Student: The target is UPF0213 protein lmo0166: MAKASEHFFYVLKCSDNSYYGGYTTDVLRREAEHNAGIRCKYTKTRRPVKVIHFEKFETRSEATKAEAAFKKLSRKNKDAYLIQREEESE

The starting binder is a nanobody, numbered sequentially along its chain: EVQLVESGGGLVQPGGSLTLSCAASGFTFRISFMAWYRQAPGKKRELVAGINSGGETSYMDSVKGRFTISRDNAKNSVYLQMNSLRAEDTAVYYCAAFLASTDINEYWGQGTLVTVSS

Backbone model:
């Protein structure tokens, strides 16, 4: 049987200090794609970008739910999420 | 005061192995995202491997199966085990931290040189 895919929610810090949240099966490959200007208008003009956070999930649905929830947060609440992530995930 | 201190670099033959260490202080290490970057002469700094607070990892394609990032929260340290080294791995390796306990800022060590040469 094929090995199960990994499912990640990830966060980039962009060159303008904004955050970009996304879903991927391979975080470092996706970061390289962002820095090459591939498949994201938001980050294309805000390069270079750096991964500052990722979380692994059992399913794509769980990971994309985390992504959607993060995207809705204000900057203050995004900062709070990143600071307090340990307390919420074990 | 945040400090990241790399060690373990050196000269090694192709096919050899090295273990890099990064000792961290001045922040809550166990909740941090940690990474190794490298920069070869005349090249841009590139992300090699990352590890989150829960110990989950991701690697650049060219090092998959050869390099392993790990962390020891009791020692406030992150490691990079490098096996099957190639000349193209020659670079200064930097430890990086992205801190949750301050404004989200990036901090870097001074780097440790790895030279892969006959």
């Amino acid at each position: 049987m094929a090995k199960a895919s990994e499912h990640f929610f990830y966060v980039l810090k962009c060159s303008d200090n904004s955050y970009y949240g996304g879903y991927t099966t391979d975080v470092l490959r996706r970061e390289a794609e962002h820095n090459a200007g591939i498949r994201c208008k938001y980050t294309k003009t805000r390069r270079p970008v750096k991964v500052i956070h990722f979380e692994k999930f059992e399913t794509r649905s769980e990971a994309t739910k985390a992504e959607a929830a993060f995207k809705k947060l204000s900057r203050k609440n995004k900062d709070a999420y990143l600071i307090q992530r340990e307390e919420e995930s074990e | 005061e945040v400090q990241l201190v790399e060690s373990g670099g050196g000269l090694v033959q192709p096919g050899g192995s090295l273990t890099l260490s990064c000792a961290a202080s001045g922040f809550t290490f166990r909740i941090s995202f940690m990474a190794w970057y490298r920069q070869a002469p005349g090249k841009k700094r590139e992300l090699v491997a990352g590890i989150n607070s829960g110990g989950e990892t991701s690697y650049m394609d060219s090092v998959k199966g050869r390099f392993t990032i790990s962390r020891d929260n009791a020692k406030n340290s992150v490691y990079l085990q490098m096996n099957s080294l190639r000349a193209e791995d020659t670079a200064v390796y930097y430890c990086a931290a992205f801190l949750a306990s301050t404004d989200i800022n990036e901090y870097w060590g001074q780097g440790t040189l790895v030279t892969v040469s006959s």

How does it sit?

Tutor: Every structure and binding outcome here is computed, not measured. Binder Phe33 lies against target strand residues Val51, Ile52 and Phe54, and binder Phe98 against Lys50 and Ile52. In CDR2, Asn52, Glu56 and Ser58 hydrogen-bond to the target's backbone. CDR1 and CDR3 reach a target helix carrying Leu82, Ile83 and Glu86.

Student: Binder Asn52 bonds to target Phe54's backbone, while Ile104 touches target Lys13, Tyr19, Ile52 and Leu82. Quick check on N52L with I104M: gain, loss or wash?

Tutor: A large predicted loss. The mutant has no reliable placement. Leucine's side chain cannot hydrogen-bond, which may matter, but either mutation could be responsible.

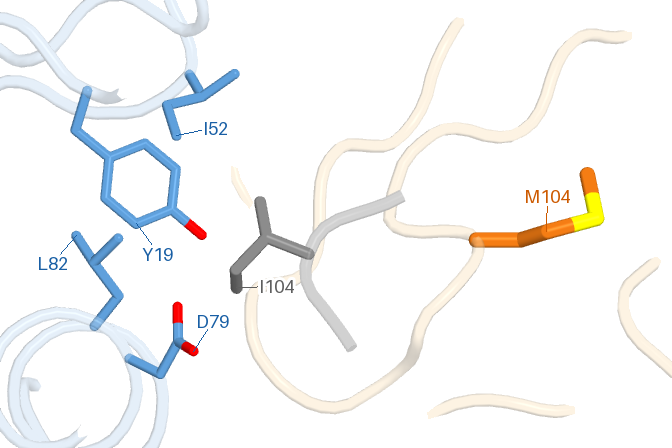
I104M is overlaid on the earlier pose near target Tyr19, Ile52 and Leu82, with the old side chain gray, the new orange and the target blue. The close-ups each come from a single predicted structure, whose polar contacts are dashed; the description keeps to bonds found in a majority of the models.

Student: Binder Ser58 bonds to target Leu28's backbone and touches Phe54. Does S58M retain, exceed or fall short of the starting design's binding?

Tutor: It is predicted to fall far short. No convincing pose emerges, perhaps because methionine needs more room than this spot offers.

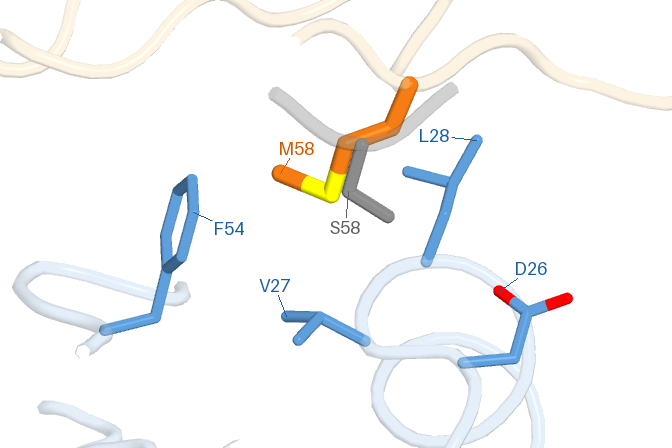
S58M is shown beside target Leu28 and Phe54.

Student: S58I replaces that same serine, and R30F an arginine without lasting contacts. What do they do to the interaction?

Tutor: They loosen it in the prediction. Binder Phe30 stays unengaged, while Ile58 touches target Phe8, Val27, Leu28 and Phe54 but loses the hydrogen bond. More hydrophobic contact need not mean a better fit.

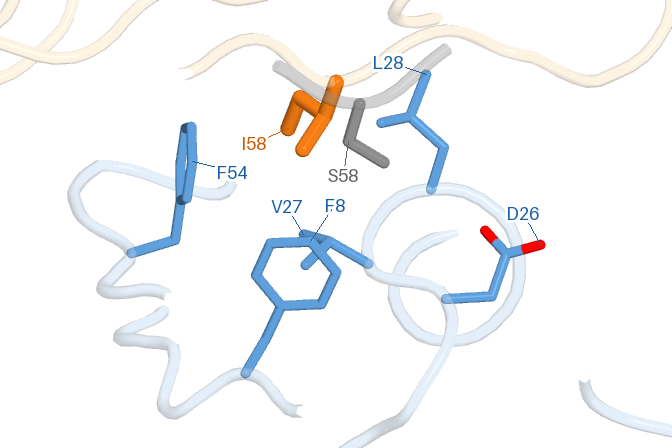
S58I is shown among target Phe8, Val27, Leu28 and Phe54.

Student: Binder Ile31 rests against target Glu86. Would I regret ordering I31R with S58A?

Tutor: No, predicted binding improves, and this becomes the running best. Binder Arg31 forms salt bridges with target Glu87 and Glu90, and Ala58 still touches target Phe54. A positive charge plausibly suits the acidic helix, though the mutations' effects aren't separated.

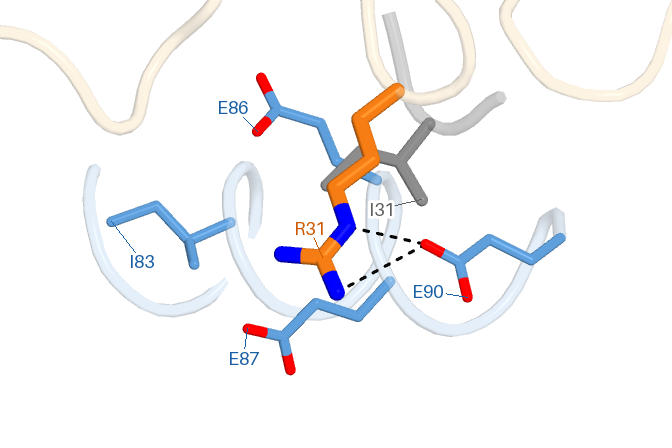
I31R is shown with target Glu86, Glu87 and Glu90.

Student: Binder Phe33 covers target Val51, Ile52 and Phe54, and Ala58 also meets Phe54. Tell me if F33V with A58D compromises binding.

Tutor: Yes, severely, as modelled, leaving no dependable pose. Valine probably covers less of the hydrophobic patch, and aspartate may bury a charge beside it.

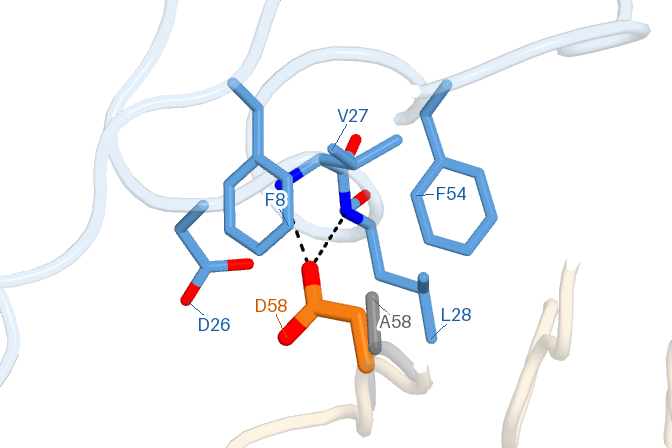
A58D is shown near target Asp26, Leu28 and Phe54.

Student: Binder Gly54 only grazes target Ser89. Is G54R a gain, loss or wash?

Tutor: A predicted gain, so it joins the running best. The contacts don't explain it: binder Arg54 sits near target Arg85, a like charge, and binder Ser53 loses its hydrogen bond to Ser89.

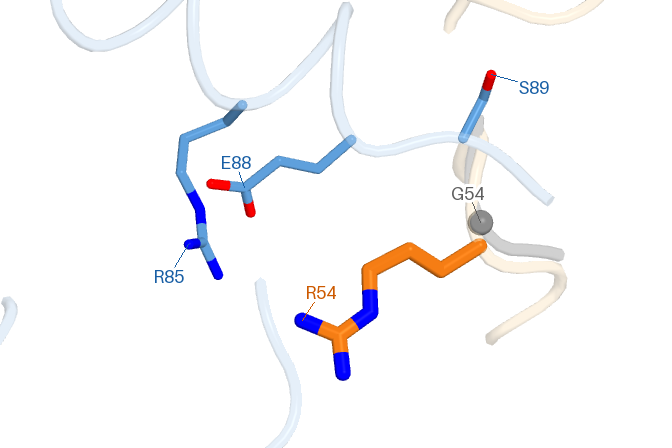
G54R is shown with target Arg85, Glu88 and Ser89.

Student: Binder Ser101 touches target Ile83 and makes a backbone hydrogen bond to Glu86. How does S101W, with R54Y replacing the new arginine, compare with the running best?

Tutor: Its computed binding falls far short. Binder Tyr54 bonds to target Arg85's backbone and touches Glu88 and Ser89. Binder Trp101 keeps Ile83 but loses the Glu86 bond, so bulk there may be the problem.

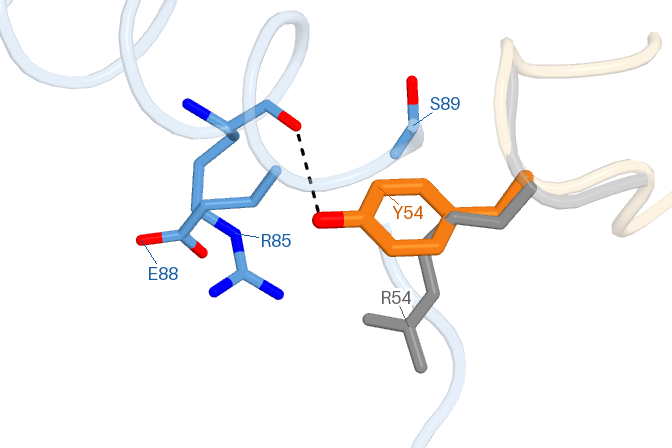
R54Y is shown with target Arg85, Glu88 and Ser89.

Student: Binder Phe98 lies against target Lys50 and Ile52. Say what F98M does alongside S101K, at that same serine.

Tutor: The modelled interaction loosens greatly. Binder Met98 keeps only Ile52, Lys101 just brushes target Ile83, and backbone bonds to target Glu86 disappear. Losing the flat ring and disturbing the loop could both contribute.

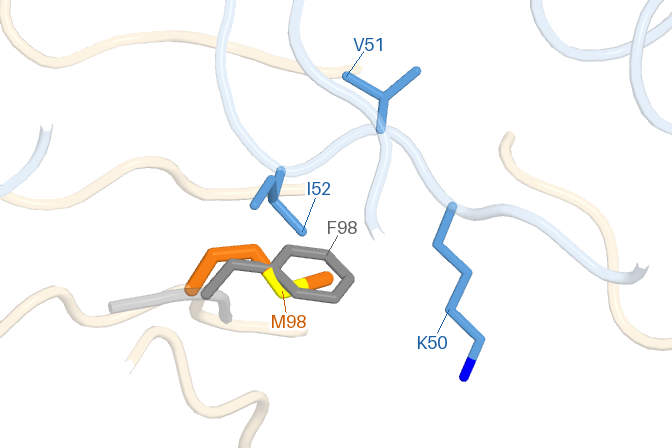
F98M is shown beside target Lys50 and Ile52.

Student: Binder Ala100 touches target Leu82 and bonds through its backbone to Glu86, while Ile104 now only skims target Lys13. Would I regret A100N with I104W?

Tutor: Probably; expected binding gets much worse. Binder Asn100 bonds to Glu86, and Trp104 contacts target Lys13, Tyr19, Ile52 and Leu82. However, binder Leu47 and Asn52 lose packing, suggesting that the larger residues shift the whole nanobody.

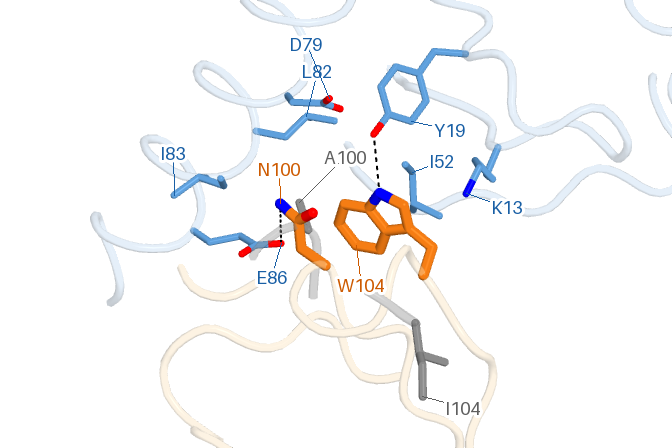
A100N and I104W are shown with target Tyr19, Leu82 and Glu86.

Student: Does F33S alone, replacing the ring over target Val51, Ile52 and Phe54, compromise binding?

Tutor: Yes, predicted binding suffers badly. Binder Ser33 hardly reaches Ile52, and binder Leu47 loses Val51. A small polar side chain apparently cannot cover this hydrophobic patch.

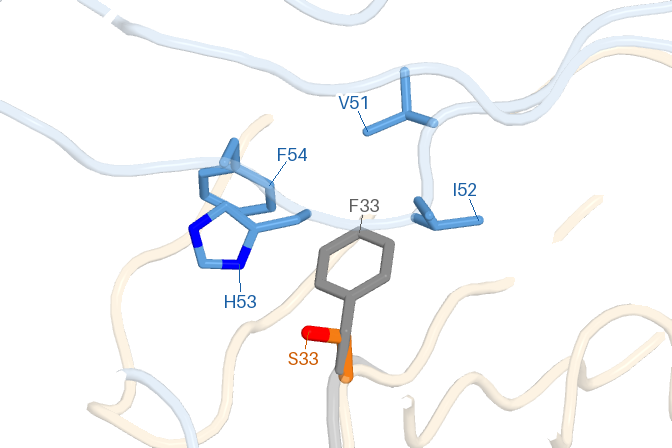
F33S is shown beside target Val51, Ile52 and Phe54.

Student: And F98W, changing the ring against target Lys50 and Ile52: gain, loss or wash?

Tutor: A computed loss. Binder Trp98 keeps Ile52 but not Lys50, as methionine does. Phenylalanine's shape seems better suited to touching both.

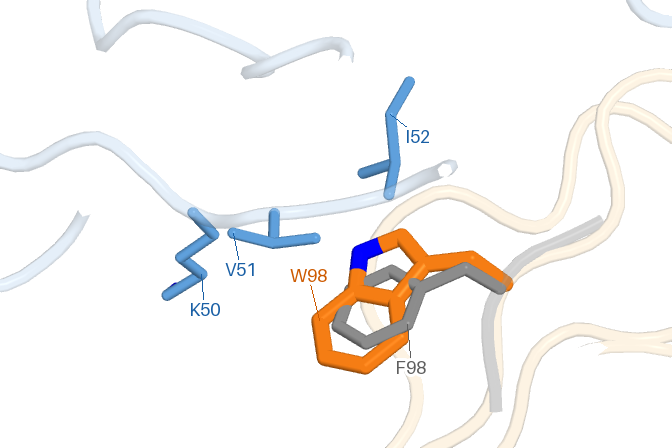
F98W is shown beside target Lys50 and Ile52.

Student: Binder Arg31 contacts target Glu86 and Glu87, and Ser101 contacts target Ile83 and Glu86. Does R31K with S101M match, exceed or fall short of the running best?

Tutor: It falls short in the prediction. Binder Lys31 pairs with target Glu90 instead, and Met101 scarcely meets Ile83. Charge alone may not replace arginine's reach, or methionine may fit the loop poorly.

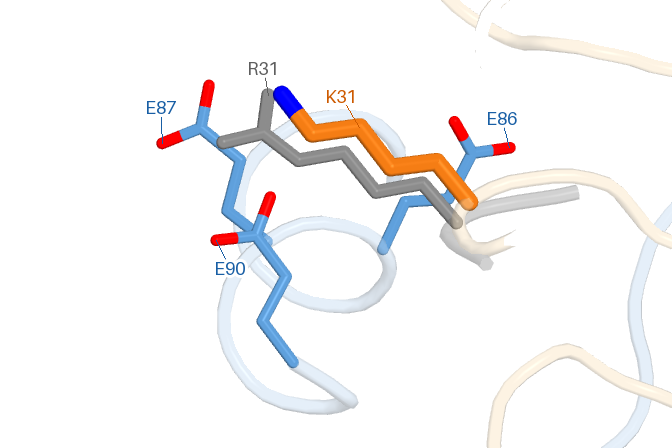
R31K is shown with target Glu86, Glu87 and Glu90.

Student: Next to that serine, binder Thr102 has no stable target contact. What does S101G with T102I do to the interaction?

Tutor: It is predicted to tighten, and both mutations enter the running best. Each new residue only brushes the target, but binder Ala100 gains target Ile83, and binder Asp103 forms a salt bridge with target Arg75, despite nearing Asp79. Glycine's flexibility may let CDR3 settle differently, though isoleucine could also contribute.

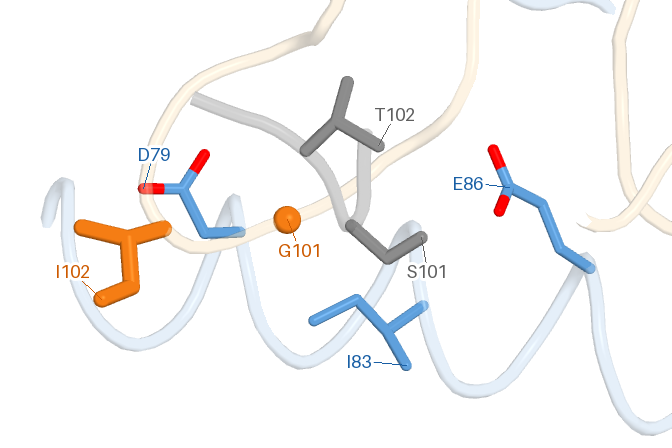
S101G and T102I are shown near target Asp79, Ile83 and Glu86.

Student: Binder Arg31 now pairs with target Glu86, and Glu56 bonds to target Lys56's backbone. Does R31D with E56R compromise binding?

Tutor: Yes, heavily, by prediction, and no trustworthy pose remains. Both reversals would put like charges together, so repulsion is a likely cause.

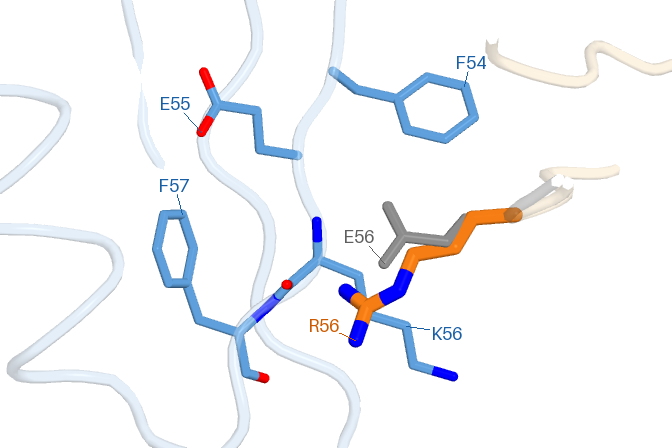
E56R is overlaid on the earlier pose near target Glu55 and Lys56.

Student: Binder Thr57 lightly touches target Phe8 and Phe54, as Gly101 does target Asp79 and Ile83. Is T57S with G101S an order I'd regret?

Tutor: Probably; modelled binding gets worse. Both serines make only faint contact, and binder Asp103 trades target Arg75 for Lys13. That fits glycine shaping the loop, without ruling out an effect of T57S.

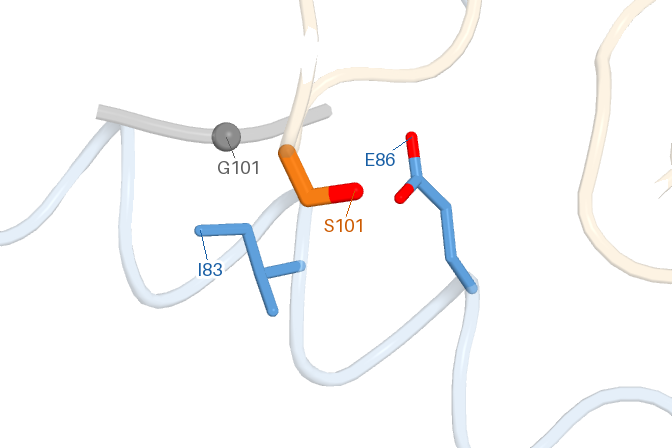
G101S is shown near target Ile83 and Glu86.

Student: Binder Arg31 and Asp103 form salt bridges with target Glu86 and Arg75, respectively. R31G with D103L: gain, loss or wash?

Tutor: A predicted loss. Binder Gly31 merely skims target Glu86 and Ser89, and Leu103 finds no lasting partner. Removing the charge pairs probably matters, though their shares are unknown.

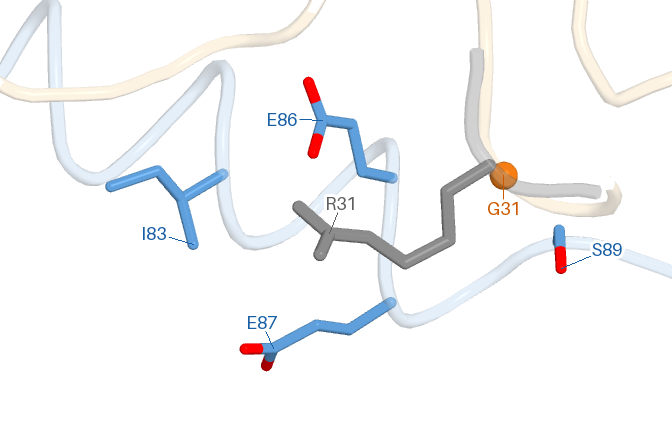
R31G is shown with target Glu86, Glu87 and Ser89.

Student: Which design comes out best overall?

Tutor: The one carrying I31R, G54R, S58A, S101G and T102I, predicted to bind far better than the start: EVQLVESGGGLVQPGGSLTLSCAASGFTFRRSFMAWYRQAPGKKRELVAGINSRGETAYMDSVKGRFTISRDNAKNSVYLQMNSLRAEDTAVYYCAAFLAGIDINEYWGQGTLVTVSS

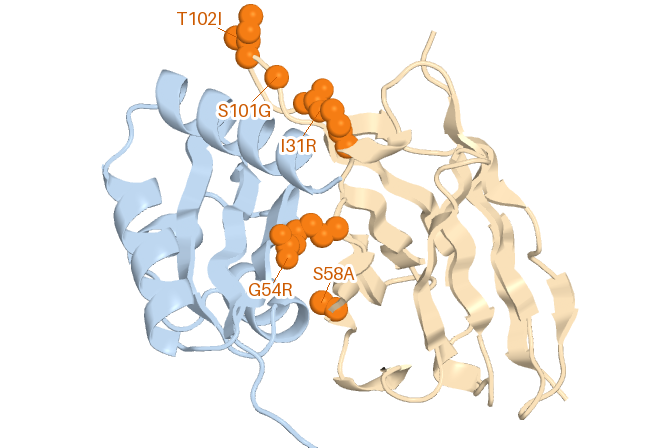
The final complex shows the target pale blue, the binder pale orange and the changed side chains as orange spheres.

Student: So what does this target want from a binder?

Tutor: The predictions favor phenylalanines at binder positions 33 and 98, covering the target strand from Lys50 to Phe54. Around them, binder Asn52 and Glu56 bond to the target's backbone, Leu47 and Ile104 add hydrophobic packing, and Asp61, Lys64, Asp103 and Glu106 supply salt bridges.

They also favor binder Arg31 facing the acidic helix and small residues at 58, 100 and 101, although that evidence comes mostly from paired mutations. Binder Arg54 helps for unclear reasons. They argue against shrinking Phe33, replacing Phe98, adding bulk at the small positions, or reversing the charges at 31 and 56 together.